The target is a bacteriophage protein from Burkholderiaceae.

Target sequence: MIRTLPQPFVDALAVLDASIDSRNESLLDVLASIVHPDMICSLFDVCALEAEAKRVALRCIDYALTSGLDAEQSAALFAVIEPKIAGRF

Starting nanobody (VHH), numbered sequentially along the chain: QVQLQESGGGLVQAGGSLRLSCAVSGSTSFISAYGWYRQAPGKQREFVASILSEDLTLYRDSVKGRFTISRDNAKNTVYLQMNSLKPEDTAVYYCNALTIKLEGEITRDGYWGQGTQVTVSS

All structures here are computed, and every reported effect on binding comes from calculation rather than experiment.

## Step 1: Position 58

The Leu58→Pro variant's predicted binding parallels that of the starting design. In CDR2, leucine packs on the target's Val15 and Glu52, while proline keeps only Glu52. Nearby, the binder's Asp55 gains a salt bridge to target Arg59, which may offset the loss. The starting design remains the current lead.

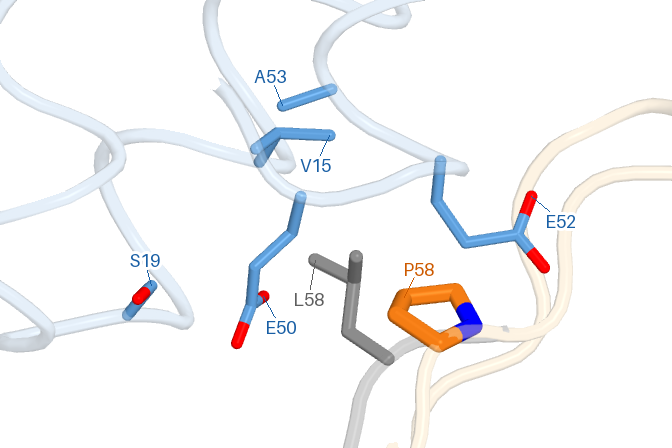
Leu58→Pro near target Val15, Glu50 and Glu52, with the old side chain gray, the new one orange and target residues blue. Dashes in these pictures mark polar contacts in a single prediction; the discussion ignores those that don't recur across predictions.

## Step 2: Position 50

For Ser50→Arg, predicted affinity improves over the current lead. This CDR2 serine only grazes the target's Ala18. Arginine packs on it, hydrogen-bonds to the backbone of target Ala14 and forms a salt bridge with target Asp17, which the binder's Arg108 gives up. A long, positive side chain appears to suit this acidic spot on the helix. The mutation is kept.

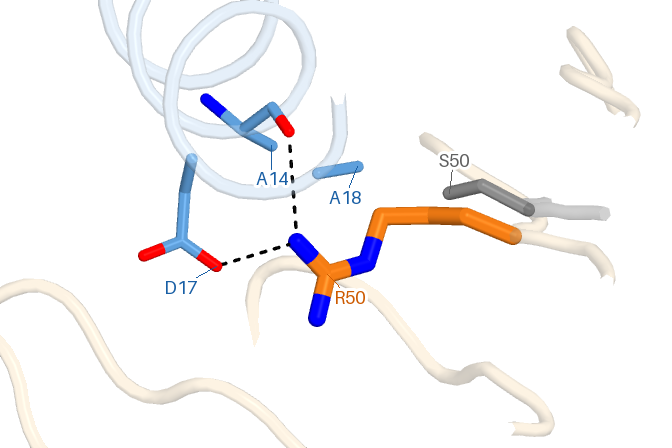
Ser50→Arg beside target Ala14, Asp17 and Ala18.

## Step 3: Position 53

The call for Ser53→Phe is that predicted binding is flat. Both side chains lie against the target's Gln7, but phenylalanine cannot make the CDR2 serine's hydrogen bond to target Asp11. Either that bond contributes little or the larger ring compensates. Ser53 stays.

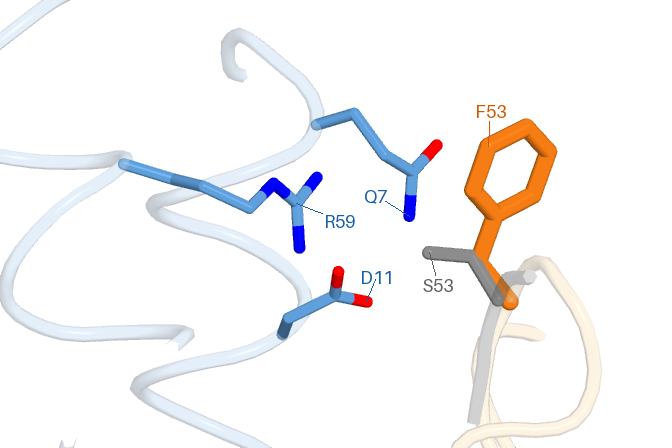
Ser53→Phe with target Gln7, Asp11 and Arg59.

## Step 4: Position 52

The Leu52→Arg variant is predicted to bind far more weakly than the current lead. The CDR2 leucine rests on the target's Asp11, so a positive charge might seem a natural partner. However, the variant yields no reliable bound structure from which to read contacts. Arginine may be too long or too polar for the space. Leu52 stays.

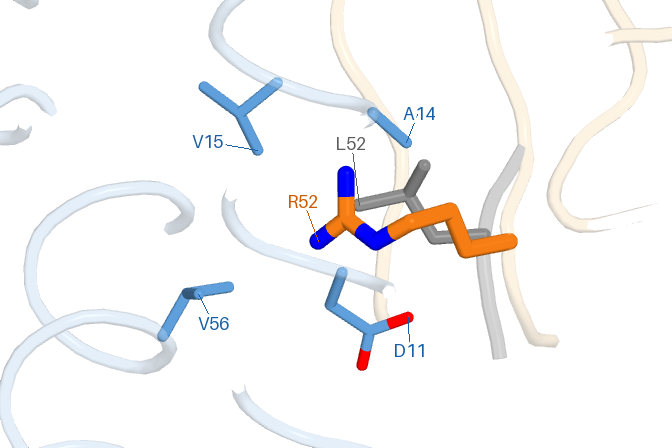
Leu52→Arg laid onto the earlier design's pose, with target Asp11, Ala14, Val15 and Val56.

## Step 5: Position 110

With Gly110→His, computed affinity improves on the current lead. This CDR3 glycine has no consistent contact with the target, whereas histidine reaches target Asp17 and hydrogen-bonds to it. The binder's Ser53 also gains a backbone hydrogen bond with target Asp11. Giving Asp17 another polar partner from an unused position probably explains the gain. The mutation is carried forward.

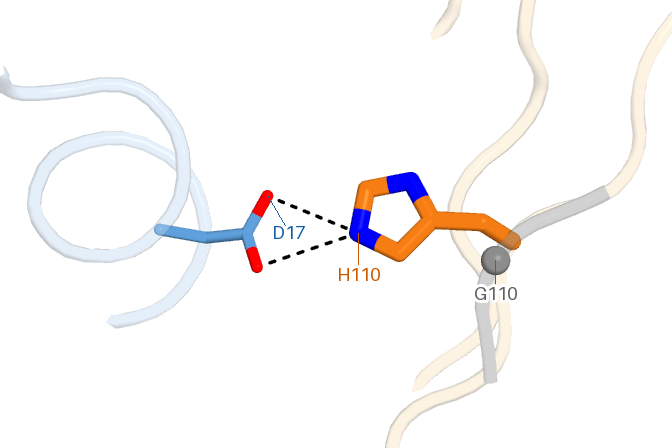
Gly110→His next to target Asp17.

## Step 6: Positions 101 and 103

For Lys101→Tyr/Glu103→Trp, expected binding is flat. Both CDR3 positions pack on the target's Ile2 before and after, and tryptophan extends to target Met1. The binder's Ile100 also picks up target Ala14. Extra aromatic surface against the target's N-terminus, which may be mobile, brings no net benefit in this pairing. Neither mutation is kept.

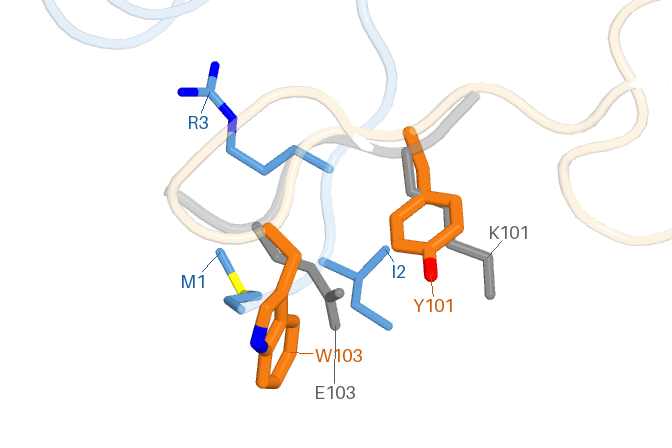
Lys101→Tyr/Glu103→Trp alongside target Met1, Ile2 and Arg3.

## Step 7: Position 108

The Arg108→Phe variant outperforms the current lead in predicted binding. Without a salt bridge since step 2, this CDR3 arginine sits near the like charge of target Lys84. Phenylalanine removes that pairing and packs on target Leu13 and Val80, while the binder's Ile100 gains target Ala14. Less repulsion and better hydrophobic coverage probably both help. The variant becomes the current lead.

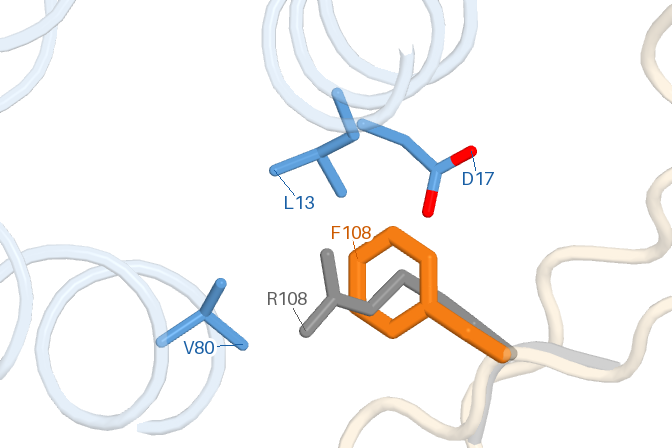
Arg108→Phe with target Leu13, Asp17 and Val80.

## Step 8: Position 32

For Ser32→Phe, modelled affinity declines from the current lead. The CDR1 serine just brushes the target's Val10, and phenylalanine packs on both Val10 and Thr4. In CDR3, Gly104 gains a backbone hydrogen bond to target Glu72, but Ile100 loses target Ala14. The ring may crowd the neighboring loop, though the contacts do not clearly explain the drop. Ser32 stays.

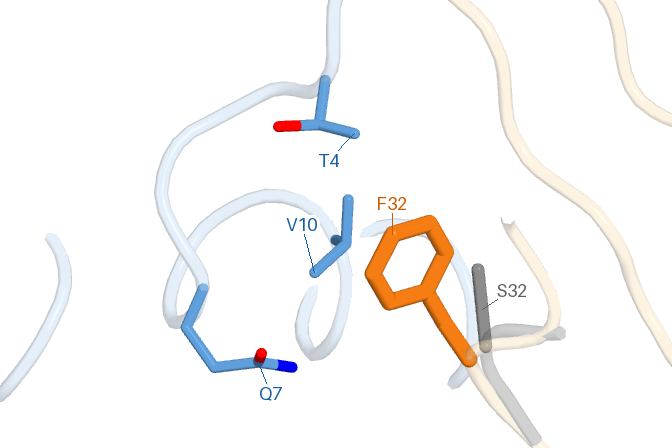
Ser32→Phe near target Thr4, Gln7 and Val10.

## Step 9: Positions 103 and 106

The call for Glu103→Phe/Ile106→Leu is no change in predicted binding. Phe103 adds the target's Met1 to the existing Ile2 contact, and the binder's Gly104 backbone bonds to target Glu72. Ile106 sits in a hydrophobic patch formed by target Leu5, Leu13, Ala76, Leu77 and Val80, and leucine keeps all but Leu13. Gains and losses may cancel, and the pair is set aside.

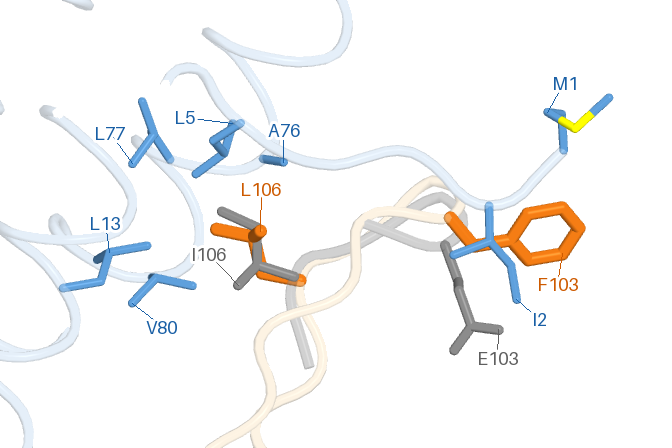
Glu103→Phe/Ile106→Leu with target Met1, Ile2, Leu5, Leu13, Ala76, Leu77 and Val80.

## Step 10: Position 106

On its own, Ile106→Leu gives predicted binding that parallels the current lead. Leucine holds the target's Leu5, Ala76 and Val80 but lets go of Leu13 and Leu77. The patch seems to tolerate a different branching pattern in an aliphatic side chain of the same size. Ile106 is retained.

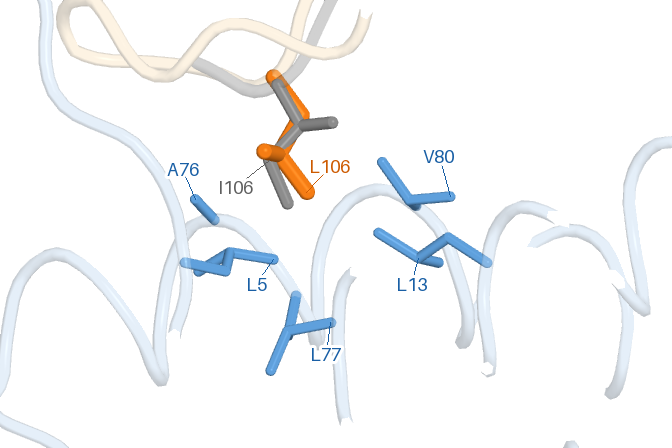
Ile106→Leu among target Leu5, Leu13, Ala76, Leu77 and Val80.

## Step 11: Position 100

With Ile100→Val, computed affinity falls below the current lead. This CDR3 isoleucine packs on the target's Leu13 and Ala14. Valine, one carbon smaller, only skims target Leu5, Val10 and Leu13, and probably leaves a hydrophobic space underfilled. The mutation is dropped.

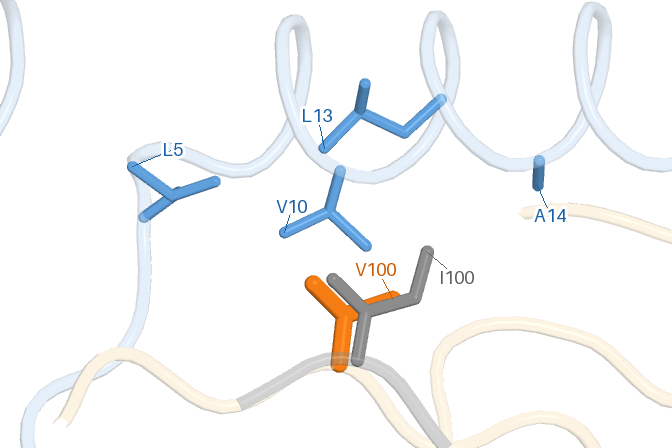
Ile100→Val with target Leu5, Val10, Leu13 and Ala14.

## Step 12: Position 100

For Ile100→Trp, predicted binding is down. Tryptophan keeps the target's Leu13, loses Ala14 and adds a backbone hydrogen bond with target Thr4. Its neighbors lose ground: the binder's Ile106 comes off Leu13, and Phe108 comes off both Leu13 and target Val80. Together with step 11, this suggests a close size requirement, with the large ring displacing the surrounding packing. Ile100 stays.

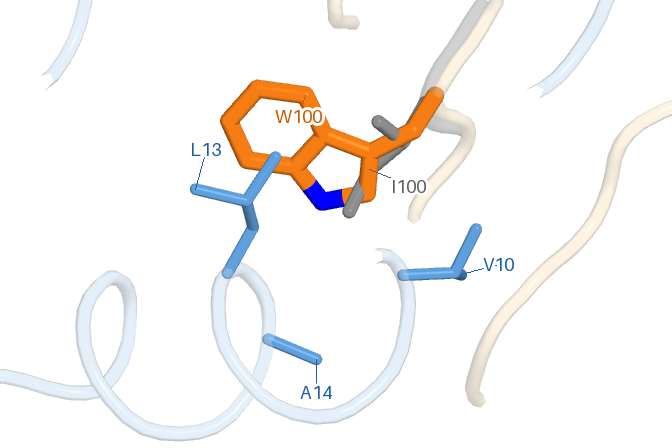
Ile100→Trp against target Val10, Leu13 and Ala14.

## Step 13: Positions 30 and 102

The Phe30→Met/Leu102→Asp variant's modelled binding matches the current lead. In CDR1, phenylalanine packs on the target's Ile2 and Thr4, while methionine finds no stable contact. In CDR3, aspartate still touches target Arg3 and adds Leu5, but loses leucine's backbone hydrogen bond with Arg3 and its packing on target Glu72 and Gln73. The contacts do not explain why these losses cost so little. Neither mutation is adopted.

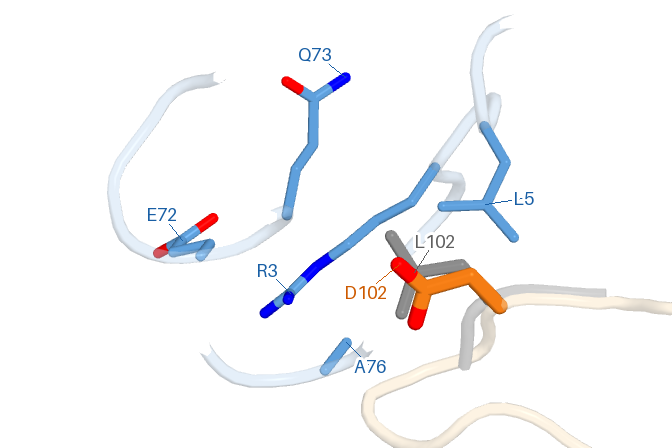
Leu102→Asp with target Arg3, Leu5, Glu72, Gln73 and Ala76.

## Step 14: Position 52

For Leu52→Ile, predicted affinity shows no departure from the current lead. Isoleucine keeps the target's Asp11 and adds Ala14 and Val15. Elsewhere in CDR2, Leu56 gains packing on target Asp11 and Val15, while Ser53 loses its Gln7 packing and side-chain bond to Asp11. The loop appears to accommodate a similar aliphatic residue by trading contacts. Leu52 is retained.

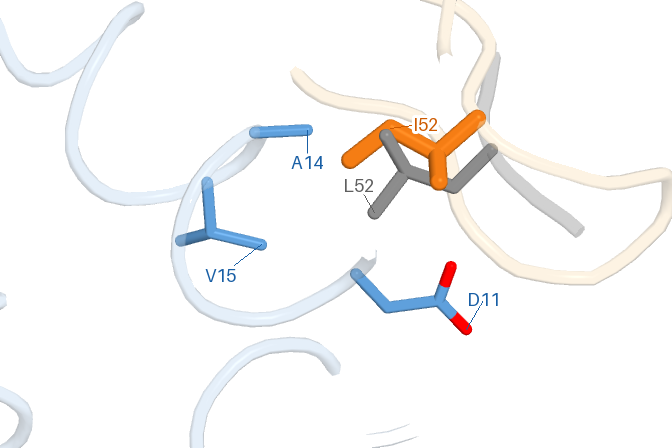
Leu52→Ile beside target Asp11, Ala14 and Val15.

## Step 15: Positions 32 and 103

The call for Ser32→Ala/Glu103→Phe is that predicted binding is up. Alanine, like serine, only grazes the target's Val10, while Phe103 covers target Met1 as well as Ile2. The binder's Phe30 gains target Arg3 and the Gly104 backbone bonds to target Glu72, although Arg50 and Ile100 lose packing on target Ala14. Phe103 brought no gain alongside Leu106 in step 9, and Ala32 is untested alone, so neither can take sole credit. Both are carried forward.

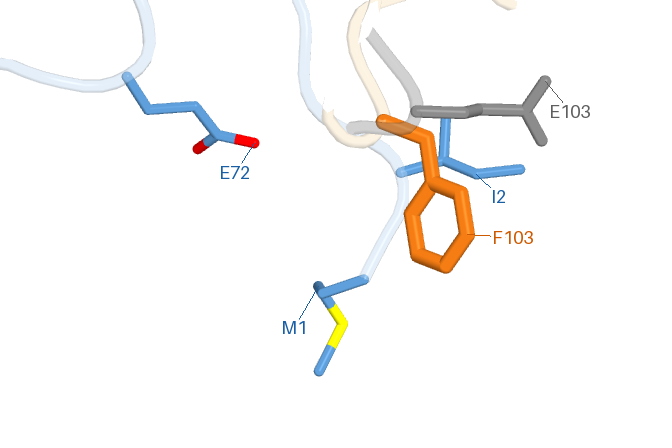
Glu103→Phe with target Met1, Ile2 and Glu72.

## Step 16: Position 103

The Phe103→Ser variant's expected binding parallels the current lead. Serine still touches the target's Ile2 but no longer reaches Met1. The ring and its Met1 contact therefore seem dispensable, and the previous gain may owe more to Ala32 or to removing the glutamate. Phe103 stays.

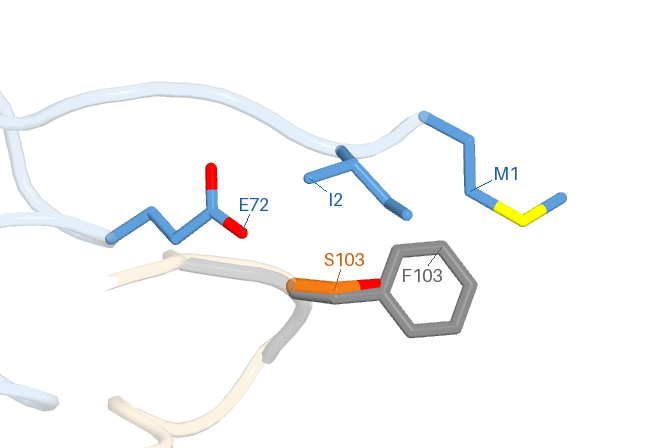
Phe103→Ser near target Met1, Ile2 and Glu72.

## Step 17: Position 57

With Thr57→His, computed affinity is level with the current lead. Both residues make only glancing contact with the target's Glu52. Neighboring CDR2 residues pick up contacts, including Leu56 with target Asp11, to no net effect. Position 57 appears peripheral, and threonine is retained.

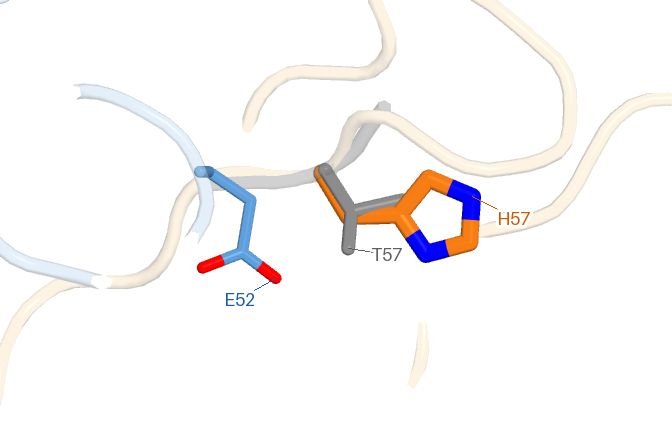
Thr57→His near target Glu52.

## Step 18: Position 52

For Leu52→His, predicted binding is down. Histidine leaves the target's Asp11 and packs on Ala14 and Val15. The binder's Glu54 gains a salt bridge with target Arg59, while Phe30 loses target Arg3. Isoleucine was tolerated against the same alanine and valine, so a polar ring is probably a poor match for that nonpolar surface, consistent with the arginine result. Leu52 stays.

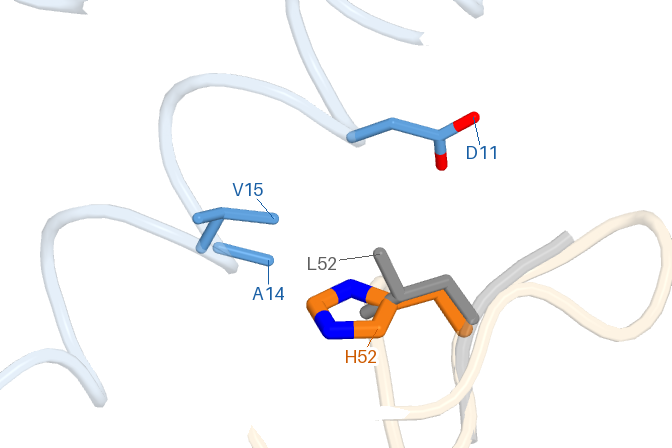
Leu52→His with target Asp11, Ala14 and Val15.

## Step 19: Positions 30 and 56

The Phe30→Val/Leu56→Tyr variant underperforms the current lead in predicted binding. Valine loses phenylalanine's packing on the target's Ile2, Arg3 and Thr4. In CDR2, tyrosine settles onto target Arg55, Val56 and Arg59, which leucine only brushes. The binder's Leu102 and Gly104 both lose target Glu72. The cause cannot be assigned to one mutation, especially as losing Phe30 was tolerated in step 13. Neither is kept.

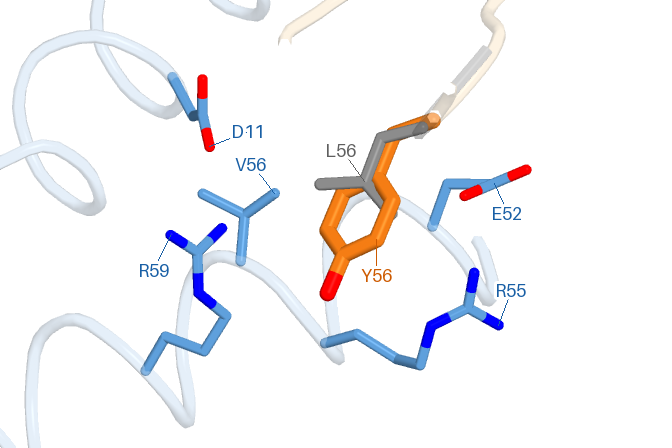
Leu56→Tyr with target Asp11, Glu52, Arg55, Val56 and Arg59.

## Final design

The best design is the one from step 15, which carries Ser32→Ala/Ser50→Arg/Glu103→Phe/Arg108→Phe/Gly110→His. It is predicted to bind far better than the starting nanobody, and its interface is modelled with confidence.

Final sequence: QVQLQESGGGLVQAGGSLRLSCAVSGSTSFIAAYGWYRQAPGKQREFVARILSEDLTLYRDSVKGRFTISRDNAKNTVYLQMNSLKPEDTAVYYCNALTIKLFGEITFDHYWGQGTQVTVSS

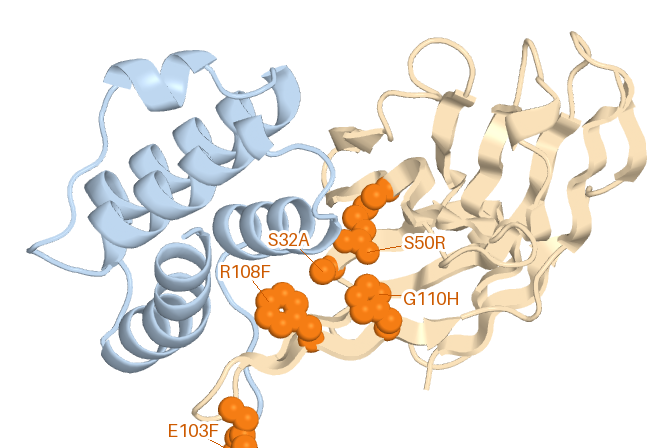
The whole final complex, with the target pale blue, the binder pale orange and the side chains that differ from the start as orange spheres.

## What this target wants

The predictions favor a hydrophobic CDR3 cluster over the target's Leu5, Leu13, Ala76, Leu77 and Val80. Binder position 100 does best with isoleucine, as both valine and tryptophan lower predicted binding. Position 106 takes isoleucine or leucine. Once Arg50 pairs with target Asp17, position 108 prefers phenylalanine to a positive charge near target Lys84.

Beside this patch, they favor polar partners for target Asp17: a salt bridge from the binder's Arg50 and a hydrogen bond from His110. Position 52, by target Asp11, Ala14 and Val15, calls for a medium-sized aliphatic residue.

The rim is more permissive. Binder positions 53, 57, 58 and 103 accept quite different side chains with little predicted change, and more aromatic contact with target Met1 offers no clear benefit. Position 32 appears best kept small.

The predictions argue against arginine or histidine at binder position 52, phenylalanine at 32, and shrinking or greatly enlarging the side chain at 100.